Student: An arginine on one of the target's strands sits beside a patch of leucines and valines, within reach of a binder aspartate. What are the two proteins?

Tutor: The target is HpaR, the homoprotocatechuate degradation operon regulator from Gammaproteobacteria, and the binder is a nanobody. All structures and binding outcomes here are computed rather than measured.

Student: These are the sequences, each numbered sequentially, with no antibody numbering scheme.

Target: MEANQIEKLSEATERPQPPATRRALPMALLQARESVMSRFRPVLHEHGITEQQWRVMRVLSENDVLTAMAISEQANIFASSLSRILKTLEKHGLVVRLKSVDDARLTLIRLTEEGHDIIDQIAPESLSIYAKLEEELGGGERIELLISMLNELTELHHK

Starting nanobody: QVQLQESGGGLVQAGGSLRLSCAASGSTLNIVLVDWDRQAPGKQRELVATITNDGFTNYADSVKGRFTISRDNAKNTVYLQMNSLKPEDTAVYYCNAITLLPGDKLPRYWGQGTQVTVSS

Computed backbone of the complex, before any changes:
């Protein structure tokens, strides 16, 4: 049954149409993210690191020490998943837990020397992937514009 | 706000000892850990030792067994006892503290540094 025929018969109850899936902003962001991340996964796999583990390690390397709540927020990982990820990272010697005497339930997380070494081993390949992506998108100015627009979108959410 | 003041640096012969002090003032009740870092000329700053409010300590492999971090809560002071010093321990030593604020904010405050020079 043709959608046009249904709309002719139902003119009094017409429904607005959202943008096509390819042009809908949430789907475009999801597909772009997957396209970008698919380039990094083989590199991470070679070093025994999942994408979520990598996000946690990167956040910790940039902030030195964080609470689990701050890691969950900055790495965009649900608290239940993060608990499992941190346990695995600690078991492998890539993070340590530091405790506060004033609040025994509070645990601070810091990257170990071995954790930093993994980041340093991946960094050259990561930079190469970014350089190739930049070239394919038409140069540094274009990728910086894209990042700027994504940051603006993120700031609207926090205002 | 937290202010940190290092002291105890100086010139010492190889095999000797020094004790560094890091005195904290200001809003010290919020401090959850104190680090000692060091930076030798032309090298990156490296973490040397950590002590938390609950007494957990951790050390870089290069100093383990020779350096001891400790705390005197009554004086708001953290110490770094450095024994069996080597010329490669020559560096500016910095203490720094992390505080815990509402909203899980963890600002870090640095001291000015104290020079340790180990002669052969």
């Amino acid at each position: 049954m043709e959608a046009n025929q249904i709309e002719k018969l139902s003119e009094a109850t017409e429904r607005p149409q959202p943008p096509a899936t390819r042009r809908a902003l949430p789907m475009a962001l999801l597909q772009a993210r997957e396209s970008v991340m698919s380039r990094f996964r083989p590199v991470l796999h070679e070093h025994g690191i999942t994408e979520q583990q990598w996000r946690v390690m990167r956040v910790l390397s940039e902030n030195d020490v964080l609470t689990a709540m701050a890691i969950s927020e900055q790495a965009n990982i649900f608290a239940s998943s993060l608990s499992r990820i941190l346990k695995t990272l600690e078991k492998h010697g890539l993070v340590v837990r530091l405790k506060s005497v004033d609040d025994a339930r509070l645990t601070l997380i810091r990257l170990t020397e071995e954790g930093h070494d993994i980041i340093d081993q991946i960094a050259p390949e990561s930079l190469s992937i970014y350089a190739k992506l930049e070239e394919e998108l038409g140069g540094g100015e274009r990728i910086e514009l894209l990042i700027s627009m994504l940051n603006e979108l993120t700031e609207l959410h926090h205002k | 706000q937290v202010q940190l003041q290092e002291s105890g640096g100086g010139l010492v012969q190889a095999g000797g000892s020094l004790r560094l002090s890091c005195a904290a003032s200001g809003s010290t009740l919020n401090i959850v850990l104190v680090d000692w870092d060091r930076q030798a000329p032309g090298k990156q700053r490296e973490l040397v030792a950590t002590i938390t409010n609950d007494g957990f300590t951790n050390y870089a492999d290069s100093v383990k067994g020779r350096f001891t971090i400790s705390r005197d809560n009554a004086k708001n002071t953290v110490y770094l006892q450095m024994n069996s010093l080597k010329p490669e321990d020559t560096a500016v030593y910095y203490c720094n503290a992390i505080t815990l604020l509402p909203g899980d904010k963890l600002p870090r405050y640095w001291g000015q540094g104290t020079q340790v020079t180990v002669s052969s």

How do they meet?

Tutor: That arginine, target R110, forms a salt bridge with D35 in the binder's CDR1. CDR2 lies along target L98, K99 and V101, while CDR3 reaches target D64 through T67, L106 and L108. Mutations always refer to the binder.

Student: The first step makes L29→N, F56→W, I98→N and L106→I. What happens?

Tutor: Predicted affinity is lower, and no reliable pose emerges. Binder L29 has no steady contact to lose, but F56 rests on target L98, binder I98 on target V65, and binder L106 on target L66 and L108. Disturbing these hydrophobic contacts together may be the cost.

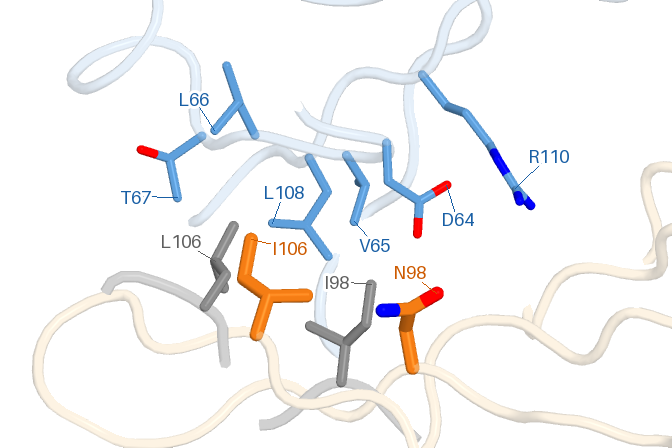
Binder L106→I and I98→N near target V65, L66 and L108, with old side chains gray, new ones orange and target residues blue. Only one of the repeated predictions is pictured each time, with dashes for its possible hydrogen bonds; a bond that most other predictions lack is treated as absent in the text.

Student: What about F56→I, I98→D, L100→I and D104→Q?

Tutor: They give a predicted loss, again with an uncertain pose. Binder I98→D puts a charge where a hydrophobic side chain meets target V65, close to acidic D64. That is a plausible cause, though the other mutations alter contacts with target L98, L106 and T67.

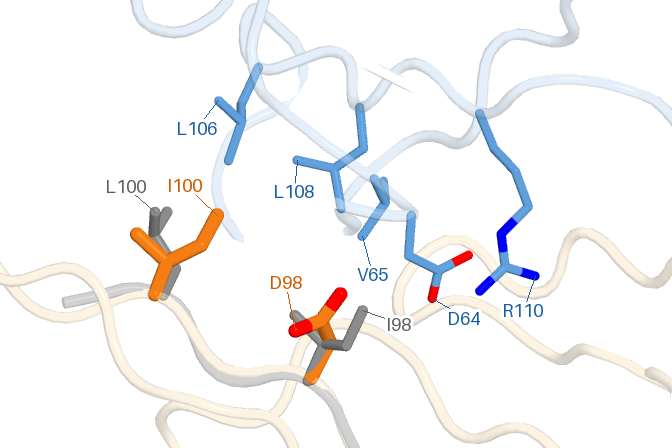
Binder L100→I and I98→D, laid onto the earlier pose, near target D64, V65 and L106.

Student: And L33→M in CDR1 with F56→D in CDR2?

Tutor: This pair is predicted to be strongly beneficial and becomes the best design so far. Binder L33 only grazes the target, whereas the longer methionine reaches target V65 and L108. Binder D56 keeps contact with target L98 and adds a hydrogen bond to the K99 backbone, which phenylalanine's ring cannot make. Binder N53 also gains hydrogen bonds to target S100 and V101, while binder I98 leaves V65. Either mutation could drive the gain.

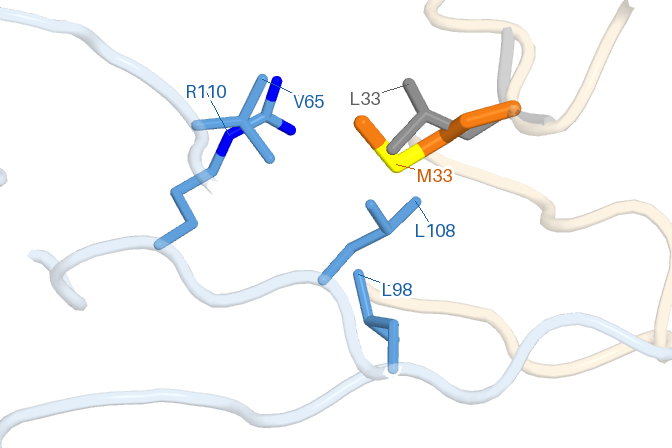
Binder L33→M among target V65, L98, L108 and R110.

Student: Keeping those, what do D54→G and N58→Y do in CDR2?

Tutor: Predicted affinity is higher, so both carry forward. Glycine gives up most of binder D54's contact with target K99, S100 and V101. Binder N58 hardly reaches target V96, but tyrosine lies against V96, L98 and T112 and hydrogen bonds to the E113 backbone. A ring with a polar tip seems suited to that spot, although glycine's flexibility may contribute.

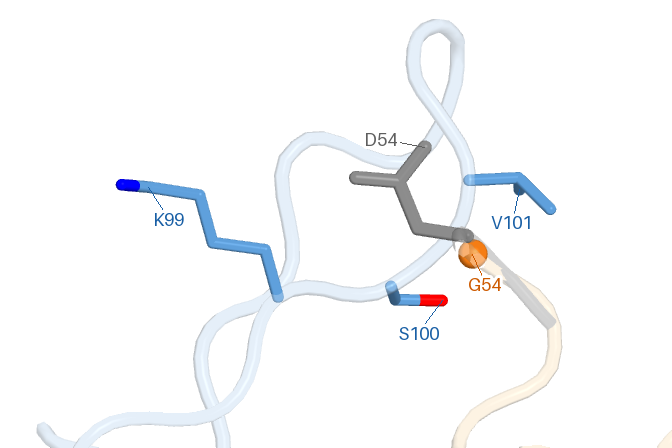
Binder D54→G beside target K99, S100 and V101.

Student: How does D35→S with L106→N fare?

Tutor: It is computed to be highly unfavorable, with no dependable pose. Serine cannot keep binder D35's salt bridge to target R110, and asparagine puts a polar group where binder L106 covers target V65, L66 and L108. Either could explain it.

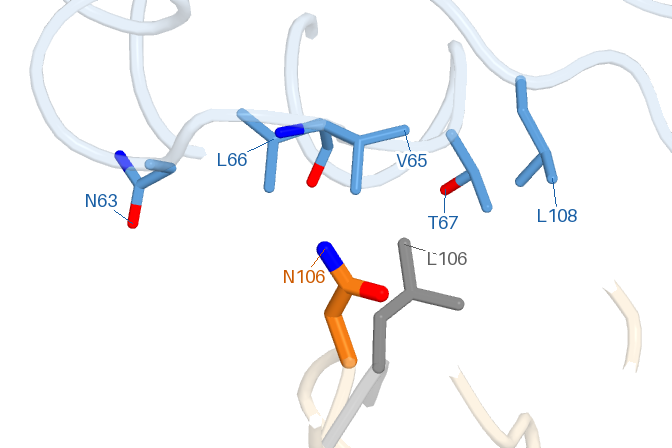
Binder L106→N, laid onto the earlier pose, near target V65, L66 and L108.

Student: What follows from T52→R and Y58→D?

Tutor: A large predicted loss, and the placement becomes uncertain. Binder T52 sits against target L98 and hydrogen bonds to the K99 backbone, probably leaving little room for arginine. Aspartate at binder 58 removes the ring and brings negative charge toward target E113.

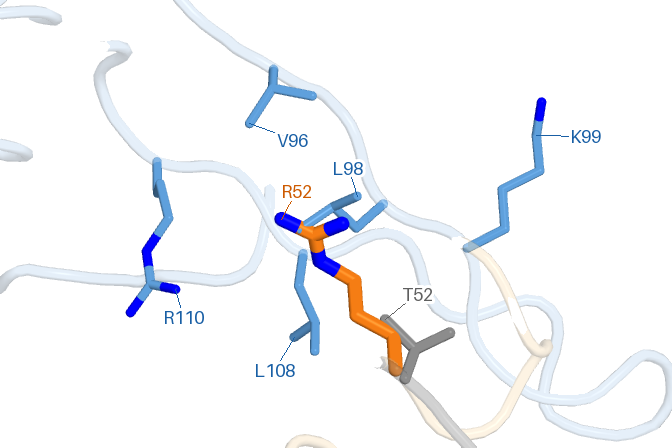
Binder T52→R, laid onto the earlier pose, near target L98, K99 and R110.

Student: Suppose the step is Y58→R with D104→H.

Tutor: That is predicted to be deleterious. In CDR3, histidine keeps binder D104's contacts with target T67 and M69. Binder R58 retains target L98 but loses V96, T112 and the E113 backbone bond, making it the likelier culprit.

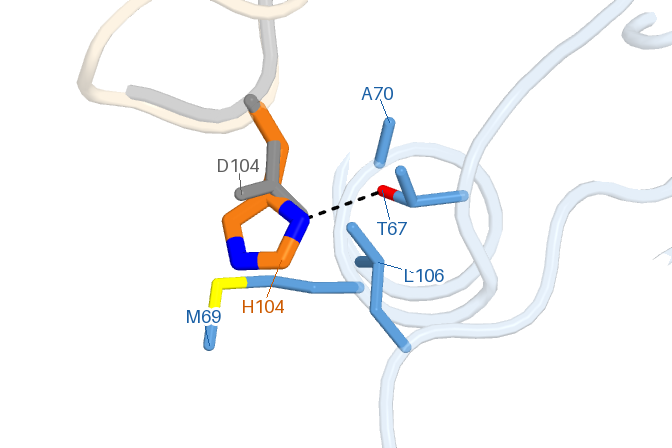
Binder D104→H beside target T67, M69 and A70.

Student: And N53→S with L106→Y?

Tutor: Predicted affinity is much lower. Binder S53 bonds to the target S100 backbone but loses asparagine's hold on V101. Binder Y106 gains a hydrogen bond to target T67 while leaving V65 and L108. The new bond may be poor compensation for that hydrophobic packing.

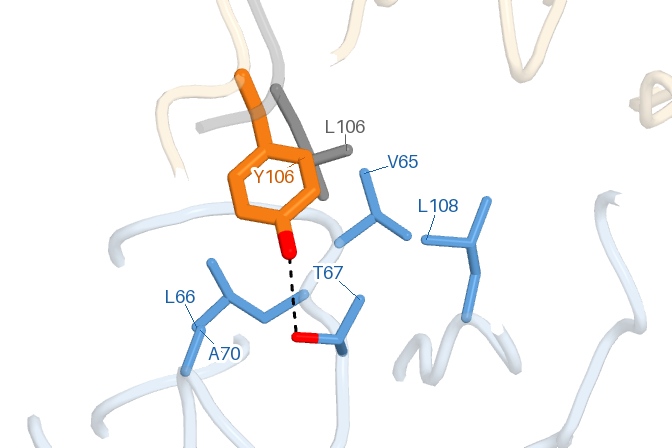
Binder L106→Y near target V65, L66, T67 and L108.

Student: Next come V32→I, D56→I, D104→N and R108→S.

Tutor: Together they bring a large predicted loss. Binder I32 adds contact with target L106, but I56 trades target L98 and K99 for V101. Binder N104 loses the hydrogen bond to target T67, and binder S108 loses the salt bridge to target D64. Binder T52 also stops packing against the target, so the damage looks widespread.

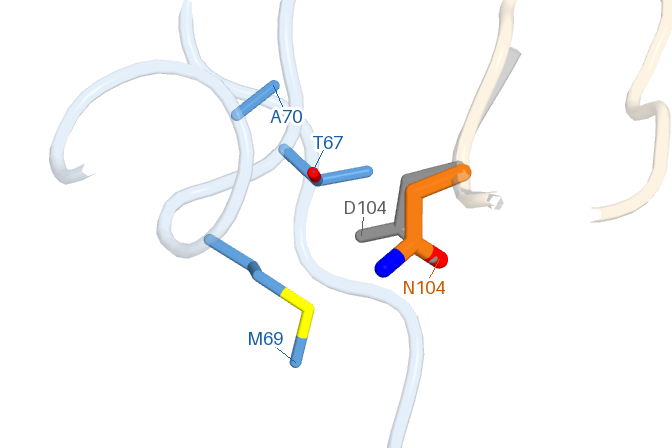
Binder D104→N near target T67, M69 and A70.

Student: What if N53→S is paired with Y58→F?

Tutor: The pair is computed to be unfavorable. Binder S53 hydrogen bonds to target S100 but again loses V101. Phenylalanine lacks tyrosine's hydroxyl and keeps only target V96, giving up L98, T112 and the E113 backbone bond. The hydroxyl may help seat the ring, but this step doesn't isolate it.

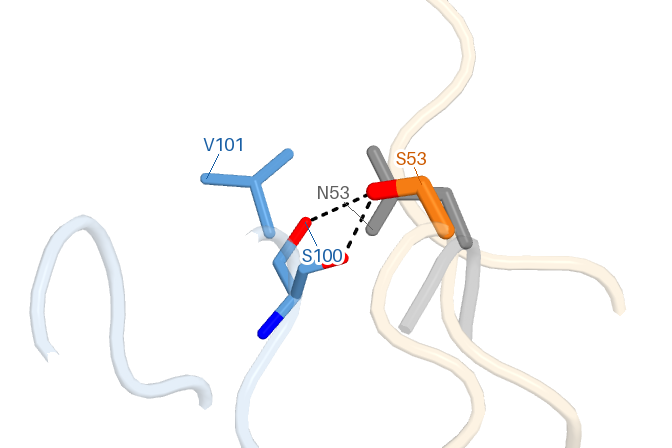
Binder N53→S beside target S100 and V101.

Student: How about G54→N, D56→G, Y58→F and R108→N?

Tutor: They are predicted to be severely deleterious, with no trustworthy pose. The mutations remove the binder groups that bond to the target's K99 and E113 backbones and pair with its D64. Any harm from replacing binder G54 can't be separated out.

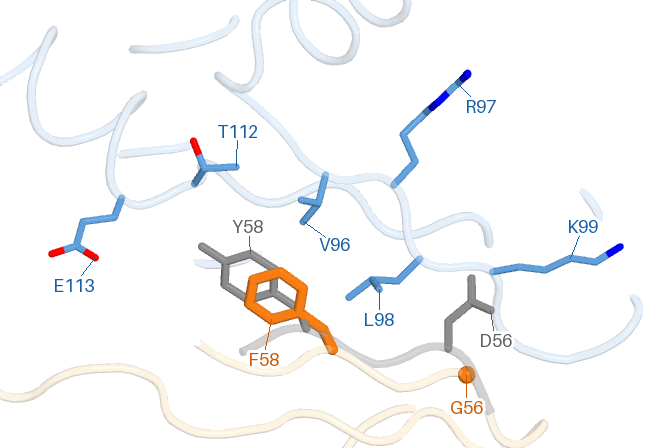
Binder Y58→F and D56→G near target V96, L98, K99 and E113.

Student: What comes of M33→A, T52→S, D104→G and P107→R?

Tutor: A predicted gain, making this the best design so far. Binder S52 keeps target L98 and the K99 backbone bond, while binder G104 bonds to target T67 through its backbone. Binder G54 gains a backbone-to-backbone hydrogen bond with target K99, and binder V32 reaches target S100, though N53 loses its bond there. Smaller side chains may let the loops settle closer. Binder A33 gives up most of methionine's packing and R107 has no steady contact, so the contacts explain the result only partly.

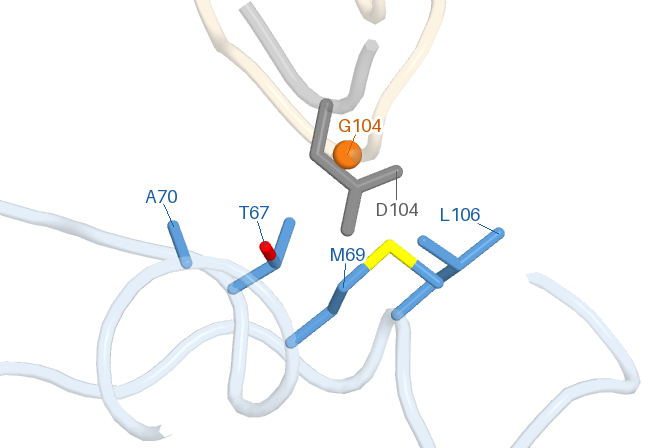
Binder D104→G near target T67, M69 and L106.

Student: From that design, what do S52→R, D56→A, Y58→R and L100→R do?

Tutor: Predicted affinity falls steeply, and the pose is unresolved. The CDR2 mutations replace side chains that bond to the target backbone, and binder L100→R puts a charge against target L106. The added arginines may also be repelled by target K99 and R110.

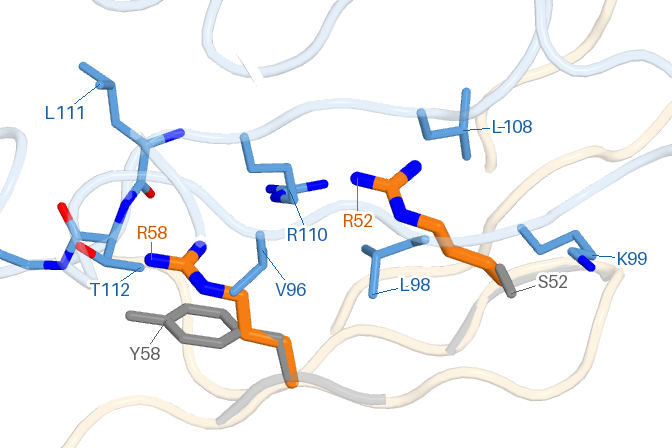
Binder Y58→R and S52→R, laid onto the earlier pose, near target V96, L98, K99 and E113.

Student: And S52→T with D56→V?

Tutor: This step is computed to be very unfavorable. Binder T52 keeps its hydrogen bond and touches more of the target. Binder V56 still meets target L98 but cannot bond to the K99 backbone, and binder G54's bond there disappears too. Threonine is tolerated in earlier designs, so I suspect the valine more.

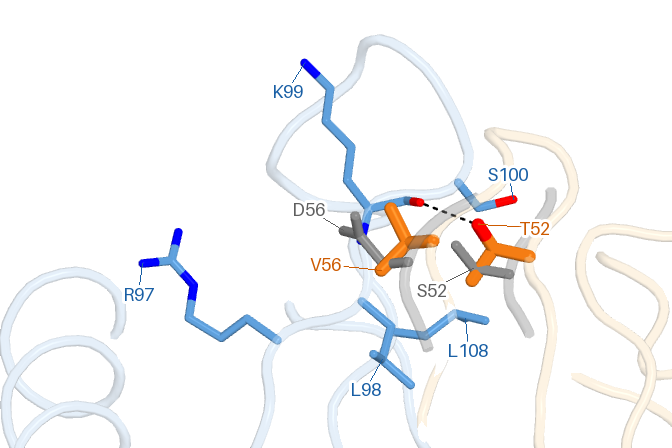
Binder S52→T and D56→V near target L98, K99 and S100.

Student: What about N53→S with R108→K?

Tutor: The outcome is a predicted loss. Binder S53 swaps packing on target S100 for a bond to the V101 backbone, and binder V32 also leaves S100. Binder K108 forms a salt bridge with target D64, which R108 lacks in the best design so far, but that doesn't rescue the pair.

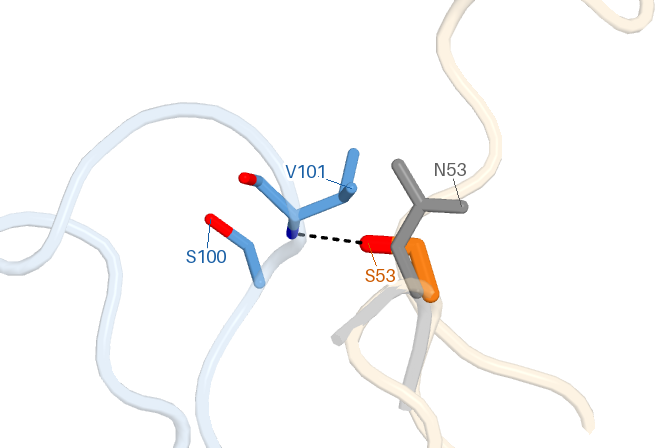
Binder N53→S next to target S100 and V101.

Student: And R108→K with G103→S?

Tutor: Predicted affinity is lower here too. Binder K108 again pairs with target D64, while staying near the like charge of R110. Binder S103 loses glycine's faint contact with target M69, G104 loses its bond to target T67, and V32 leaves target S100. Serine may reshape the CDR3 turn, though lysine could share the blame.

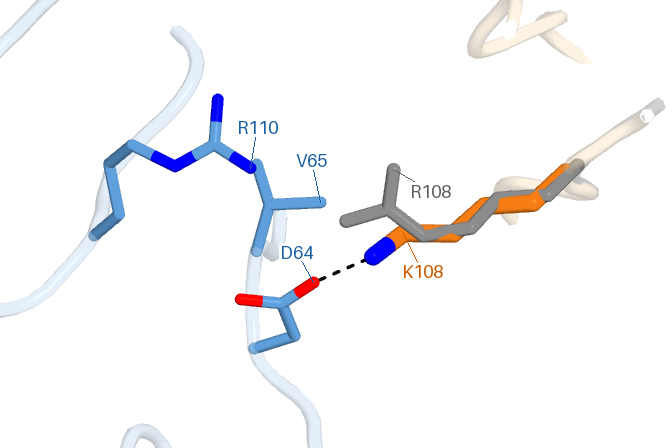
Binder R108→K near target D64, V65 and R110.

Student: What if S52→T and G104→D restore those starting residues?

Tutor: The reversal is predicted to be deleterious. Binder T52 adds packing on target K99, and D104 on target T67 and M69, yet binder G54 loses its backbone bond to K99 and V32 leaves target S100. This suggests that at least one of the smaller residues helps, and that extra packing needn't improve the fit.

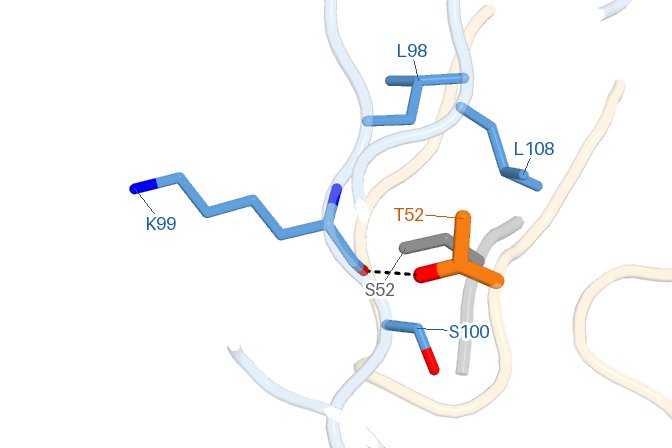
Binder S52→T beside target L98, K99 and S100.

Student: Which design comes out best overall?

Tutor: The one carrying L33→A, T52→S, D54→G, F56→D, N58→Y, D104→G and P107→R relative to the start. Its predicted affinity is far higher, and its interface is modelled with confidence.

Final nanobody: QVQLQESGGGLVQAGGSLRLSCAASGSTLNIVAVDWDRQAPGKQRELVATISNGGDTYYADSVKGRFTISRDNAKNTVYLQMNSLKPEDTAVYYCNAITLLPGGKLRRYWGQGTQVTVSS

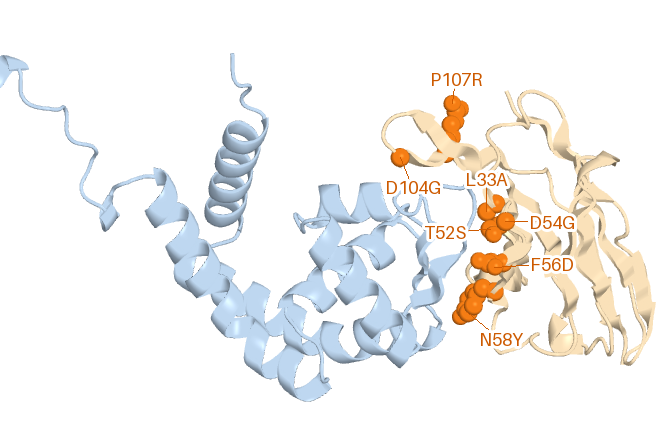
The whole final complex, with the target pale blue, the binder pale orange and side chains that differ from the start as orange spheres.

Student: So what does this target want from a binder?

Tutor: The predictions favor a CDR2 that hydrogen bonds to the target's backbone. That means serine at binder 52, glycine at 54 and aspartate at 56 along target L98 and K99, with N53 beside target S100. At binder 58 they favor tyrosine, covering target V96 and T112 and reaching the E113 backbone.

Elsewhere they favor keeping binder D35 opposite target R110, and hydrophobic side chains on the nonpolar patch: binder V32 on target L108, binder L100 on target L106, and binder L106 across target V65, L66 and L108. Glycines suit the CDR3 turn near target T67.

They disfavor designs with arginine at binder 52, charge at 58, a hydrophobic side chain at 56, or a polar replacement for binder L106, and lysine at binder 108 brings no predicted gain despite its salt bridge. Since every step changes several residues, these preferences are inferences from combinations.